# A Paired Antibody on a Helical, Acidic Surface: A Study in Recognition

The target was a DUF2017 domain-containing protein, and the binder was an antibody Fv made of a heavy chain (HC) and a light chain (LC). No laboratory measurement stands behind this account: the structures and the judgements of binding were all computed.

Target: MIVAGRSGGEGVRLVLEAEEAMLLSELADQVDSVLLLGEADDPALGRLLPNAYPDDRAAAKEFERYTRDSLVDGKRQAAQRVRDATAVDDGDDAVVQIELDESEAWGWLTFLTDLRLILAERVGVVEEGEPDADETRDDYLRAAYEWAGFVQGSMLEVLDPIST

Starting binder: VH: EVQLVESGGGLIQPGGSLRLSCAASGLSVSNLTMSWVRQAPGKGLEWVSVLYSNGRTSYAGSVKGRFTISRDNSKNTLYLQMNSLRAEDTAVYYCARFIILGGNPVWGQGTTVTVSS VL: DIQMTQSPSSLSASVGDRVTITCRASQSIGSSLNWYQQKPGKAPKLLIYAASRLKSGVPSRFSGSGSGTDFTLTISSLQPEDFATYYCQQYGFLGPYTFGPGTKVDIK

Folding the sequences together gives this model.
Amino acid sequence: MIVAGRSGGEGVRLVLEAEEAMLLSELADQVDSVLLLGEADDPALGRLLPNAYPDDRAAAKEFERYTRDSLVDGKRQAAQRVRDATAVDDGDDAVVQIELDESEAWGWLTFLTDLRLILAERVGVVEEGEPDADETRDDYLRAAYEWAGFVQGSMLEVLDPIST
Amino acid sequence: EVQLVESGGGLIQPGGSLRLSCAASGLSVSNLTMSWVRQAPGKGLEWVSVLYSNGRTSYAGSVKGRFTISRDNSKNTLYLQMNSLRAEDTAVYYCARFIILGGNPVWGQGTTVTVSS
Amino acid sequence: DIQMTQSPSSLSASVGDRVTITCRASQSIGSSLNWYQQKPGKAPKLLIYAASRLKSGVPSRFSGSGSGTDFTLTISSLQPEDFATYYCQQYGFLGPYTFGPGTKVDIK
């Protein structure tokens, strides 16, 4: 994967191997499905869709109804754009080149944040170092979590190299 | 509300061909990862094929080269073209949507394929 | 492909028994494992996802544990409706979504 600034202005250029495009497409498809079909008590959805009125149960319920649907639709659209941008024909091994303007690039960063929140919850991100933690390297979801973090960090370095 | 309905099963002789259909309602099969799973009589569940969201496909070794997964977006329908059928392909065939990041998988009711002389 | 095995292949148990079923993957799958219950003539029903997370509406007597290659489904106190066949399924992101061979739980 190559992540670089656009030659014609602000934004990000991504160059993906076919396998990387497939990985992003699958992760985007799965994020969209968690948002559409996820269990009501799914801990990942609680992190993605926070309650804005914790002390007023009537207002919290009304706020949750209006804003949850709007947030869900926005997050689903962001995931769908990533999925569509990374689609390839069966048997096509060509490199996928993606040009994102600044707005589209921030949309991708938002998607990657949502993806990483779900992945972190599913795999139980380990904070402490076990001497023999190499078994976690064979976990496909953990590898996707680390890779999504790499993509997000690389895009941020292009978009805002000075900030935090 | 989300439903998957398989059809196209039946009795066929060895070497024959069938095409299974999976009609979806309540969700679009366009750009979704969809799978076929089968279960032989008295046996376990066997994954058969997947059509990934990006259009790539994968097959179980036992069916590779004989079966082809595809979709028709205009009909919201997933297909399994089965050629060179063998007795061991006798099974109930399910189409399914698995949510690998968590959530409720969607299964169809199944369609029965019997390969017998 | 990741191969899945289950043990035992079948067992006989009485109502009220504690039942333990194991599943083993040929290589590490982390927590990417589902458990299903299937009754004759029905499609499989999800019980546990992500190795240990109980699906909404599934009784709390069902629990899952494990990570890496070794996983366990436990029924703490078997009920009459629990006589079924149980399958594990790995869902490694890039591989096929393969199933274990199943464990049949019969009335004793």

Numbering runs sequentially along each chain. Binder residues always carry HC or LC; residues without a label belong to the target.

## The site

The starting antibody sat mainly on helical residues of the target. Some were greasy (M22, L23, I118, Y140), and others were polar or acidic (S25, E26, D29, Q30, S33). An acidic loop, including D93, lay at one side. HC R97 formed a salt bridge with D29, HC R56 formed one with D93, and LC F93 packed against L23 and Y140. Each mutant was built from the template, meaning the best design so far, which was replaced only when a mutant was predicted to bind better.

## The third heavy-chain loop and its neighbours

The first mutation was G to L at HC position 102, in CDR3. The glycine came near R122 but made little of it. The result was a large predicted gain, and the mutant became the template. HC L102 now packed against S33, V34 and L37, and LC F93 added contacts with Q30 and L141. Glycine has no side chain to bury, so the likely benefit was new greasy surface facing V34 and L37.

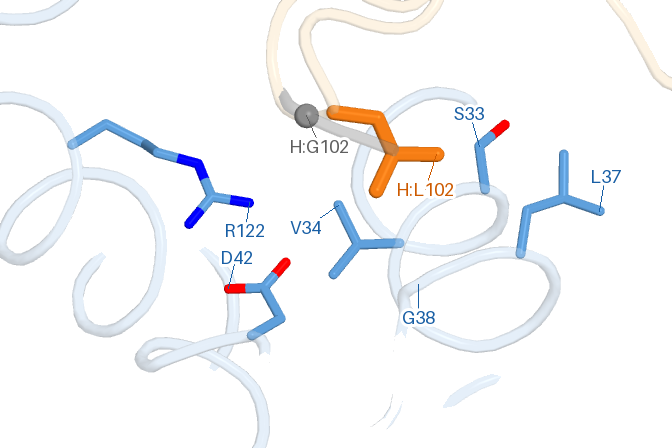
HC G102 (gray) replaced by L (orange), with target residues S33, V34, L37 and R122 among those in blue. Only one of the repeated predictions is pictured each time, with dashes for its possible hydrogen bonds; the text follows the consensus of the predictions, so the two can differ.

The next mutant combined N to R at HC position 31, in CDR1, with Y to V at LC position 91, in CDR3. HC N31 had only grazed D29 and R83, and LC Y91 had only grazed Y140. Together the mutations brought a plain predicted gain, and this mutant became the template. HC R31 packed on A87 and formed a salt bridge with D89, while LC V91 packed on Y140. A positive side chain plausibly suited the acidic loop, but the two mutations share the credit.

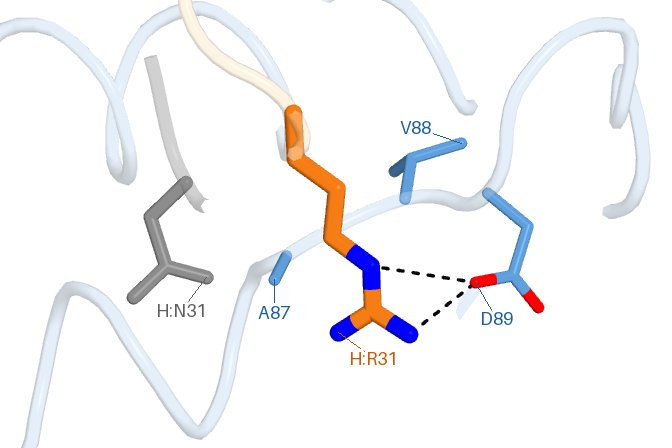
HC N31 replaced by R, near target residues A87, V88 and D89.

In the following mutant, I became E at HC position 99, in CDR3. The isoleucine had packed on Q30 and S33. The mutation alone produced a large predicted loss, so the template stood. HC E99 hydrogen-bonded to S33, but the binder settled differently, and HC I100 lost its packing on Y140. Probably the new negative charge was a poor exchange for greasy contact on a surface already rich in acids.

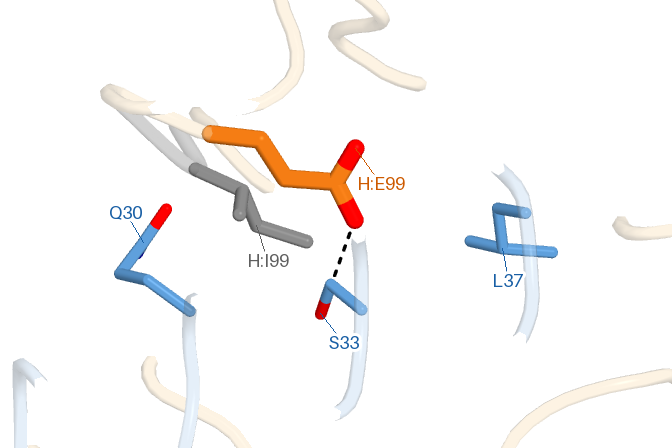
HC I99 replaced by E, near target residues Q30, S33 and L37.

## The light-chain loops and the helices

Two light-chain mutations came next: R to A at position 53, in CDR2, and L to R at position 94, in CDR3. LC R53 had packed on V123 and R137 and formed salt bridges with D134 and D139, despite the like charges of R137 and R142 nearby. LC L94 had packed on M22, L23 and E26. The mutant suffered a large predicted loss and was dropped. LC A53 merely approached D41, and LC R94 found no lasting partner. Alanine cannot form salt bridges, and arginine is a poor substitute for leucine's greasy surface; either change may have contributed.

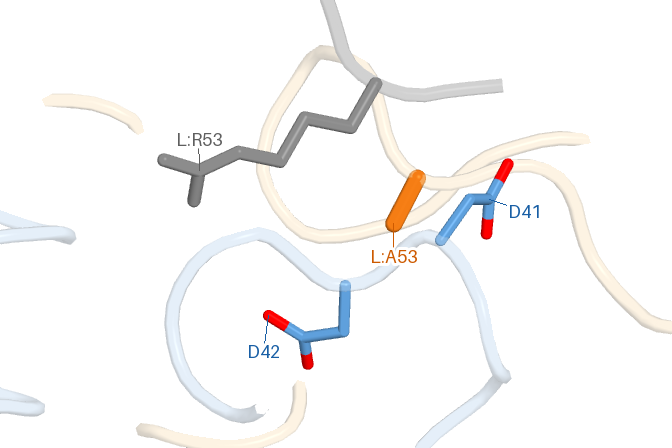
LC R53 replaced by A, near target residues D41 and D42.

Another mutant took two positions back to earlier chemistry: R to S at HC position 31 and V to Y at LC position 91. In the template, HC R31 packed on A87 and bridged to D89, and LC V91 packed on Y140. A large predicted loss followed, leaving the template unchanged. HC S31 packed on R83 instead, and LC Y91 made only passing contact with Y140. Serine carries no charge with which to hold D89, a likely part of the loss. The result supported the earlier pair as a pair, not either member alone.

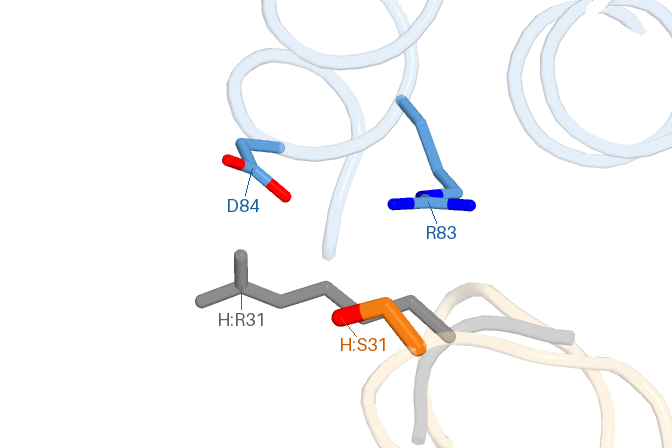
HC R31 replaced by S, near target residues R83 and D84.

I to L at HC position 99 was then joined to L to P at LC position 94. The isoleucine packed on Q30 and S33, the light-chain leucine on M22, L23 and E26. This too was a large predicted loss, and the template held. HC L99 kept Q30 but not S33, LC P94 came close only to M22, and the whole binder moved. Proline offers less greasy surface than leucine, which may explain part of the cost.

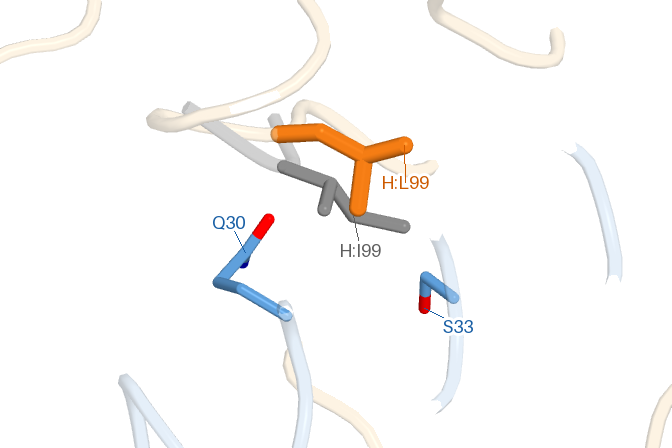
HC I99 replaced by L, near target residues Q30 and S33.

The next pair was S to I at HC position 53, in CDR2, and F to H at LC position 93, in CDR3. HC S53 lay near M22, V88 and D90 without firm contact, whereas LC F93 packed on L23, L27, Q30, Y140, L141 and A144. The predicted loss was large, and the mutant was not carried forward. HC I53 packed on the charged residues D29 and R83, and LC H93 kept only a weak approach to Y140. Histidine is smaller and more polar than phenylalanine, so it was probably ill suited to this greasy patch.

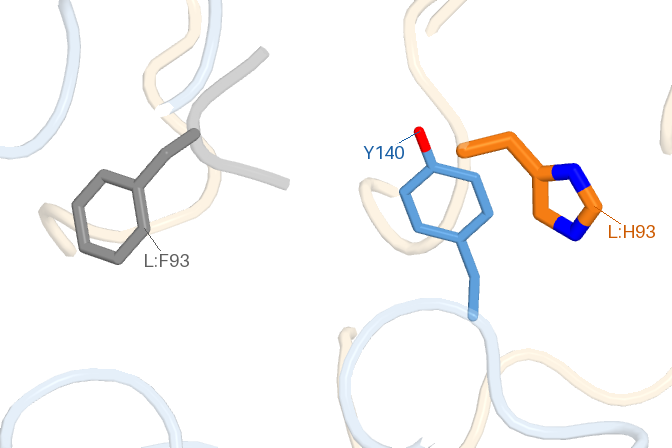
LC F93 replaced by H, near target residue Y140.

## Heavy-chain CDR2 and CDR3 across the helices

N to S at HC position 54, in CDR2, was paired with L to I at HC position 102. The asparagine packed on M22 and shared a backbone-to-backbone hydrogen bond with G91; the leucine packed on V34 and L37. The outcome was another large predicted loss, with no change of template. Yet HC I102 touched the same two residues, and HC S54 kept M22 while its backbone bonded to S25 and V88. The binder had shifted, but these local contacts do not explain the size of the loss.

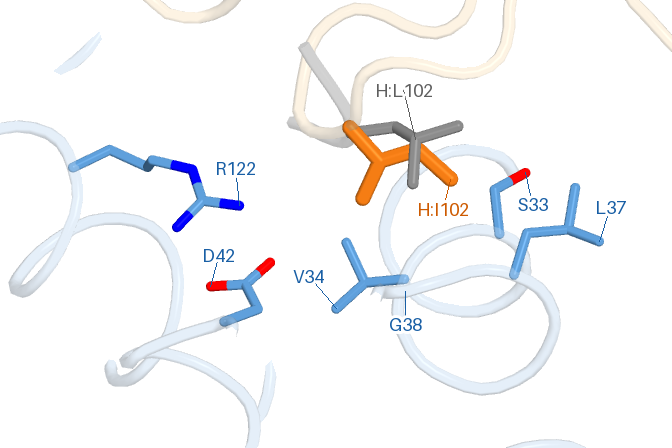
HC L102 replaced by I, near target residues S33, V34 and L37.

A further mutant carried I to R at HC position 100, in CDR3, and G to L at LC position 30, in CDR1. HC I100 packed on Y140 and made a backbone hydrogen bond to Q30, while LC G30 only neared D138. Here the predicted loss was plain rather than large, and the template remained. HC R100 kept the backbone bond, bridged to D138 and packed on L141; LC L30 packed on D139 and Y140. Despite these additions, LC Y49 lost its hydrogen bond to the backbone of R122 and its packing on L141. The contacts leave the balance unsettled.

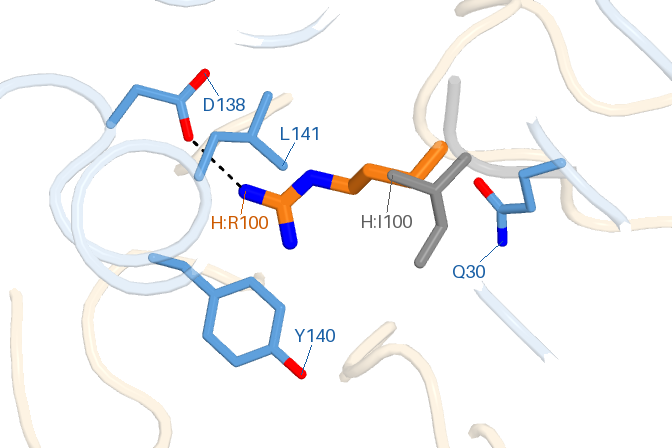
HC I100 replaced by R, near target residues Q30, D138, Y140 and L141.

HC position 53 was changed again, from S to H, alongside A to N at LC position 50, in CDR2. The serine still had only loose contact with M22, V88 and D90; LC A50 packed on D139 and made a backbone hydrogen bond to R137. The mutant showed a large predicted loss and was set aside. HC H53 did pack on S25 and E26, but LC N50 merely neared R122, and the binder's placement changed. The larger side chain may have disturbed the fit, though the light-chain mutation could equally be responsible.

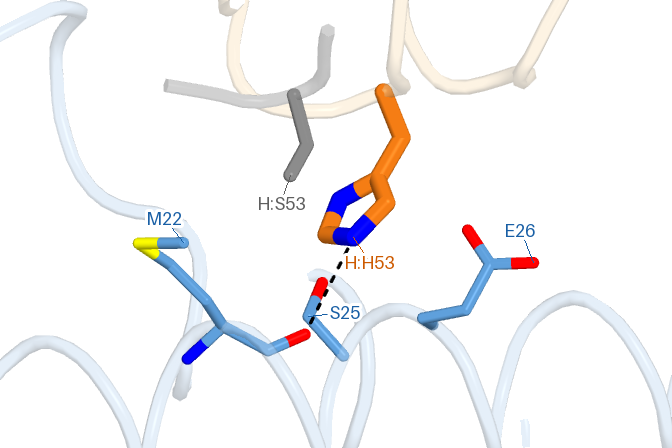
HC S53 replaced by H, near target residues M22, S25 and E26.

## Heavy-chain CDR1 around D29

L to R at HC position 32, in CDR1, was combined with I to E at HC position 99. The leucine packed on D29, and the isoleucine on Q30 and S33. The pair gave a plain predicted gain and became the template. HC R32 formed salt bridges with D29 and D32 and hydrogen-bonded to S33, although R76 and R83 lay close with like charge. HC E99 also bonded to S33. Since E99 alone had fared badly, the added arginine may have offset its negative charge; R32 was not tested alone.

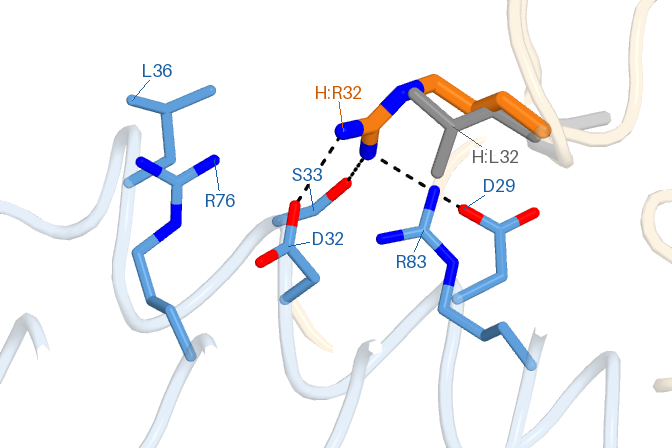
HC L32 replaced by R, near target residues D29, D32, S33, R76 and R83.

The new template was then given Y at HC position 31 in place of R, and Y at LC position 30 in place of G. HC R31 now packed on R83 and D84, bridged to D84 and made a backbone hydrogen bond to R83; LC G30 only skirted D138, D139 and Y140. Predicted binding was essentially unchanged, so the template stayed. HC Y31 packed on Q80, R83 and D84 and hydrogen-bonded to D84, and LC Y30 packed on D139 and Y140. Tyrosine's broad, polar-tipped ring probably made up for the missing charge.

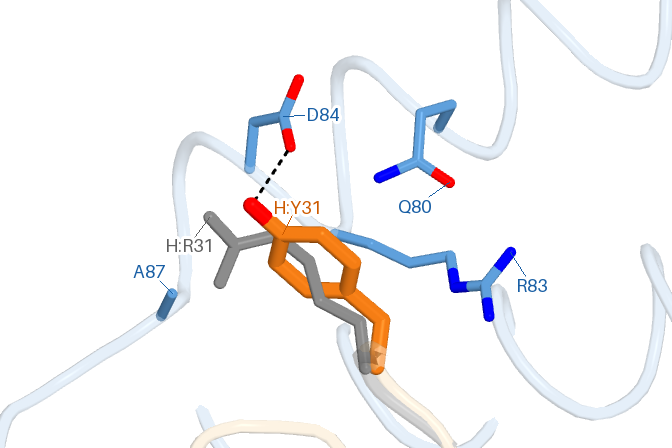
HC R31 replaced by Y, near target residues Q80, R83, D84 and A87.

Two acids came next: T to D at HC position 33, in CDR1, and N to E at HC position 54. HC T33 hydrogen-bonded to E26 and, through its backbone, to D29. HC N54 packed on M22 and S25 and held S25 and V88 through its backbone. The predicted loss was large, and the template was kept. The model could not place this mutant convincingly, so no new contacts can be described. Repulsion between the added acids and an already acidic surface is a reasonable suspicion.

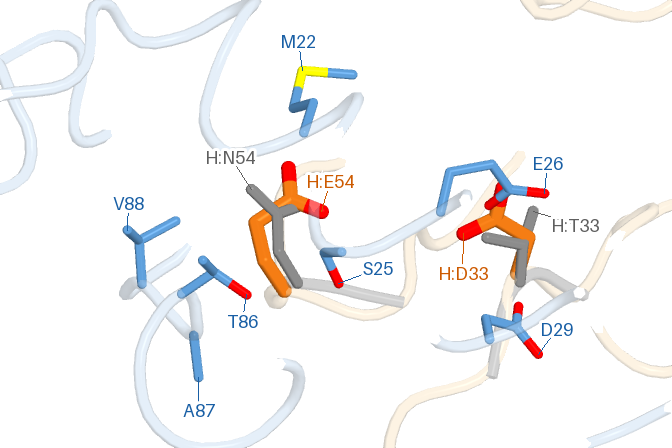
HC T33 replaced by D and HC N54 by E, near target residues M22, S25, E26, D29 and V88.

R to S at HC position 32 was tried with G to Y at HC position 55, in CDR2. The arginine held D29, D32 and S33, whereas the glycine merely neared V88 and D90. The result was a large predicted loss, and the template was retained. HC S32 only brushed D29, while HC Y55 packed on D89. The backbone bonds from HC S30 and R31 to R83 also disappeared. Losing a positive charge beside two acids is the likelier cause, though the tyrosine cannot be excluded.

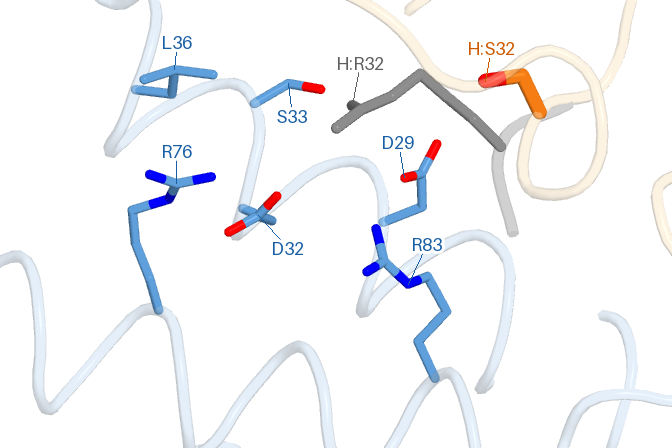
HC R32 replaced by S, near target residues D29, D32, S33, R76 and R83.

## The leucines of the two CDR3 loops

The mutant here joined L to S at HC position 101 with L to W at LC position 94. HC L101 packed on Q30 and I118 and made backbone hydrogen bonds to Q30 and R122; LC L94 packed on M22 and L23. It brought a large predicted loss, and the template stayed. HC S101 kept only the backbone bond to R122, and LC W94 kept only L23. Serine is small and polar, so it probably could not replace leucine's greasy contact.

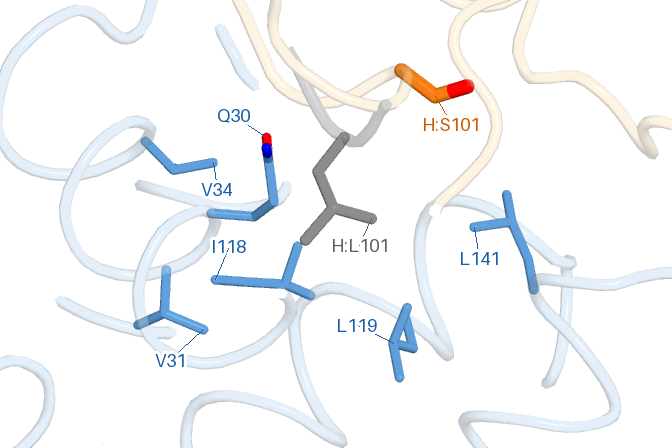
HC L101 replaced by S, near target residues Q30, V31, V34 and I118.

The best design overall was therefore the template carrying L102, R31, R32 and E99 in the heavy chain and V91 in the light chain, with a large predicted gain over the starting antibody.

Best design: VH: EVQLVESGGGLIQPGGSLRLSCAASGLSVSRRTMSWVRQAPGKGLEWVSVLYSNGRTSYAGSVKGRFTISRDNSKNTLYLQMNSLRAEDTAVYYCARFEILLGNPVWGQGTTVTVSS VL: DIQMTQSPSSLSASVGDRVTITCRASQSIGSSLNWYQQKPGKAPKLLIYAASRLKSGVPSRFSGSGSGTDFTLTISSLQPEDFATYYCQQVGFLGPYTFGPGTKVDIK

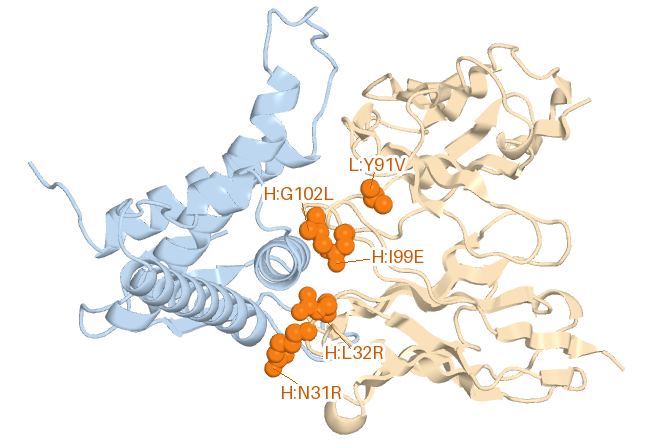
The whole complex, with the target pale blue, the binder pale orange and the side chains that differ from the start shown as orange spheres.

## What this target wants from a binder

The predictions favor greasy side chains from the two CDR3 loops over the target's greasy helical residues. Leucine at HC 102 has the clearest support, because it replaced glycine alone. Leucine at HC 101 and LC 94, and phenylalanine at LC 93, also look worth keeping, although their replacements were always tested with a second mutation.

Around D29, D32 and D84, the predictions favor positive charge in heavy-chain CDR1. Arginine at HC 32 gained in one pair, and its removal lost in another. At HC 31, arginine and tyrosine appeared equivalent, while serine fared worse, again in pairs. Glutamate at HC 99 depended on its setting: it lost alone but belonged to a gaining pair with HC R32.

New acids at HC 33 and 54 are best avoided, as are larger side chains at HC 53, where serine outlasted both isoleucine and histidine. Those warnings rest on paired mutations and remain provisional. The broader lesson is to match grease with grease and acid with positive charge, and to judge each mutation by the whole predicted fit, since a new contact often failed to bring a gain.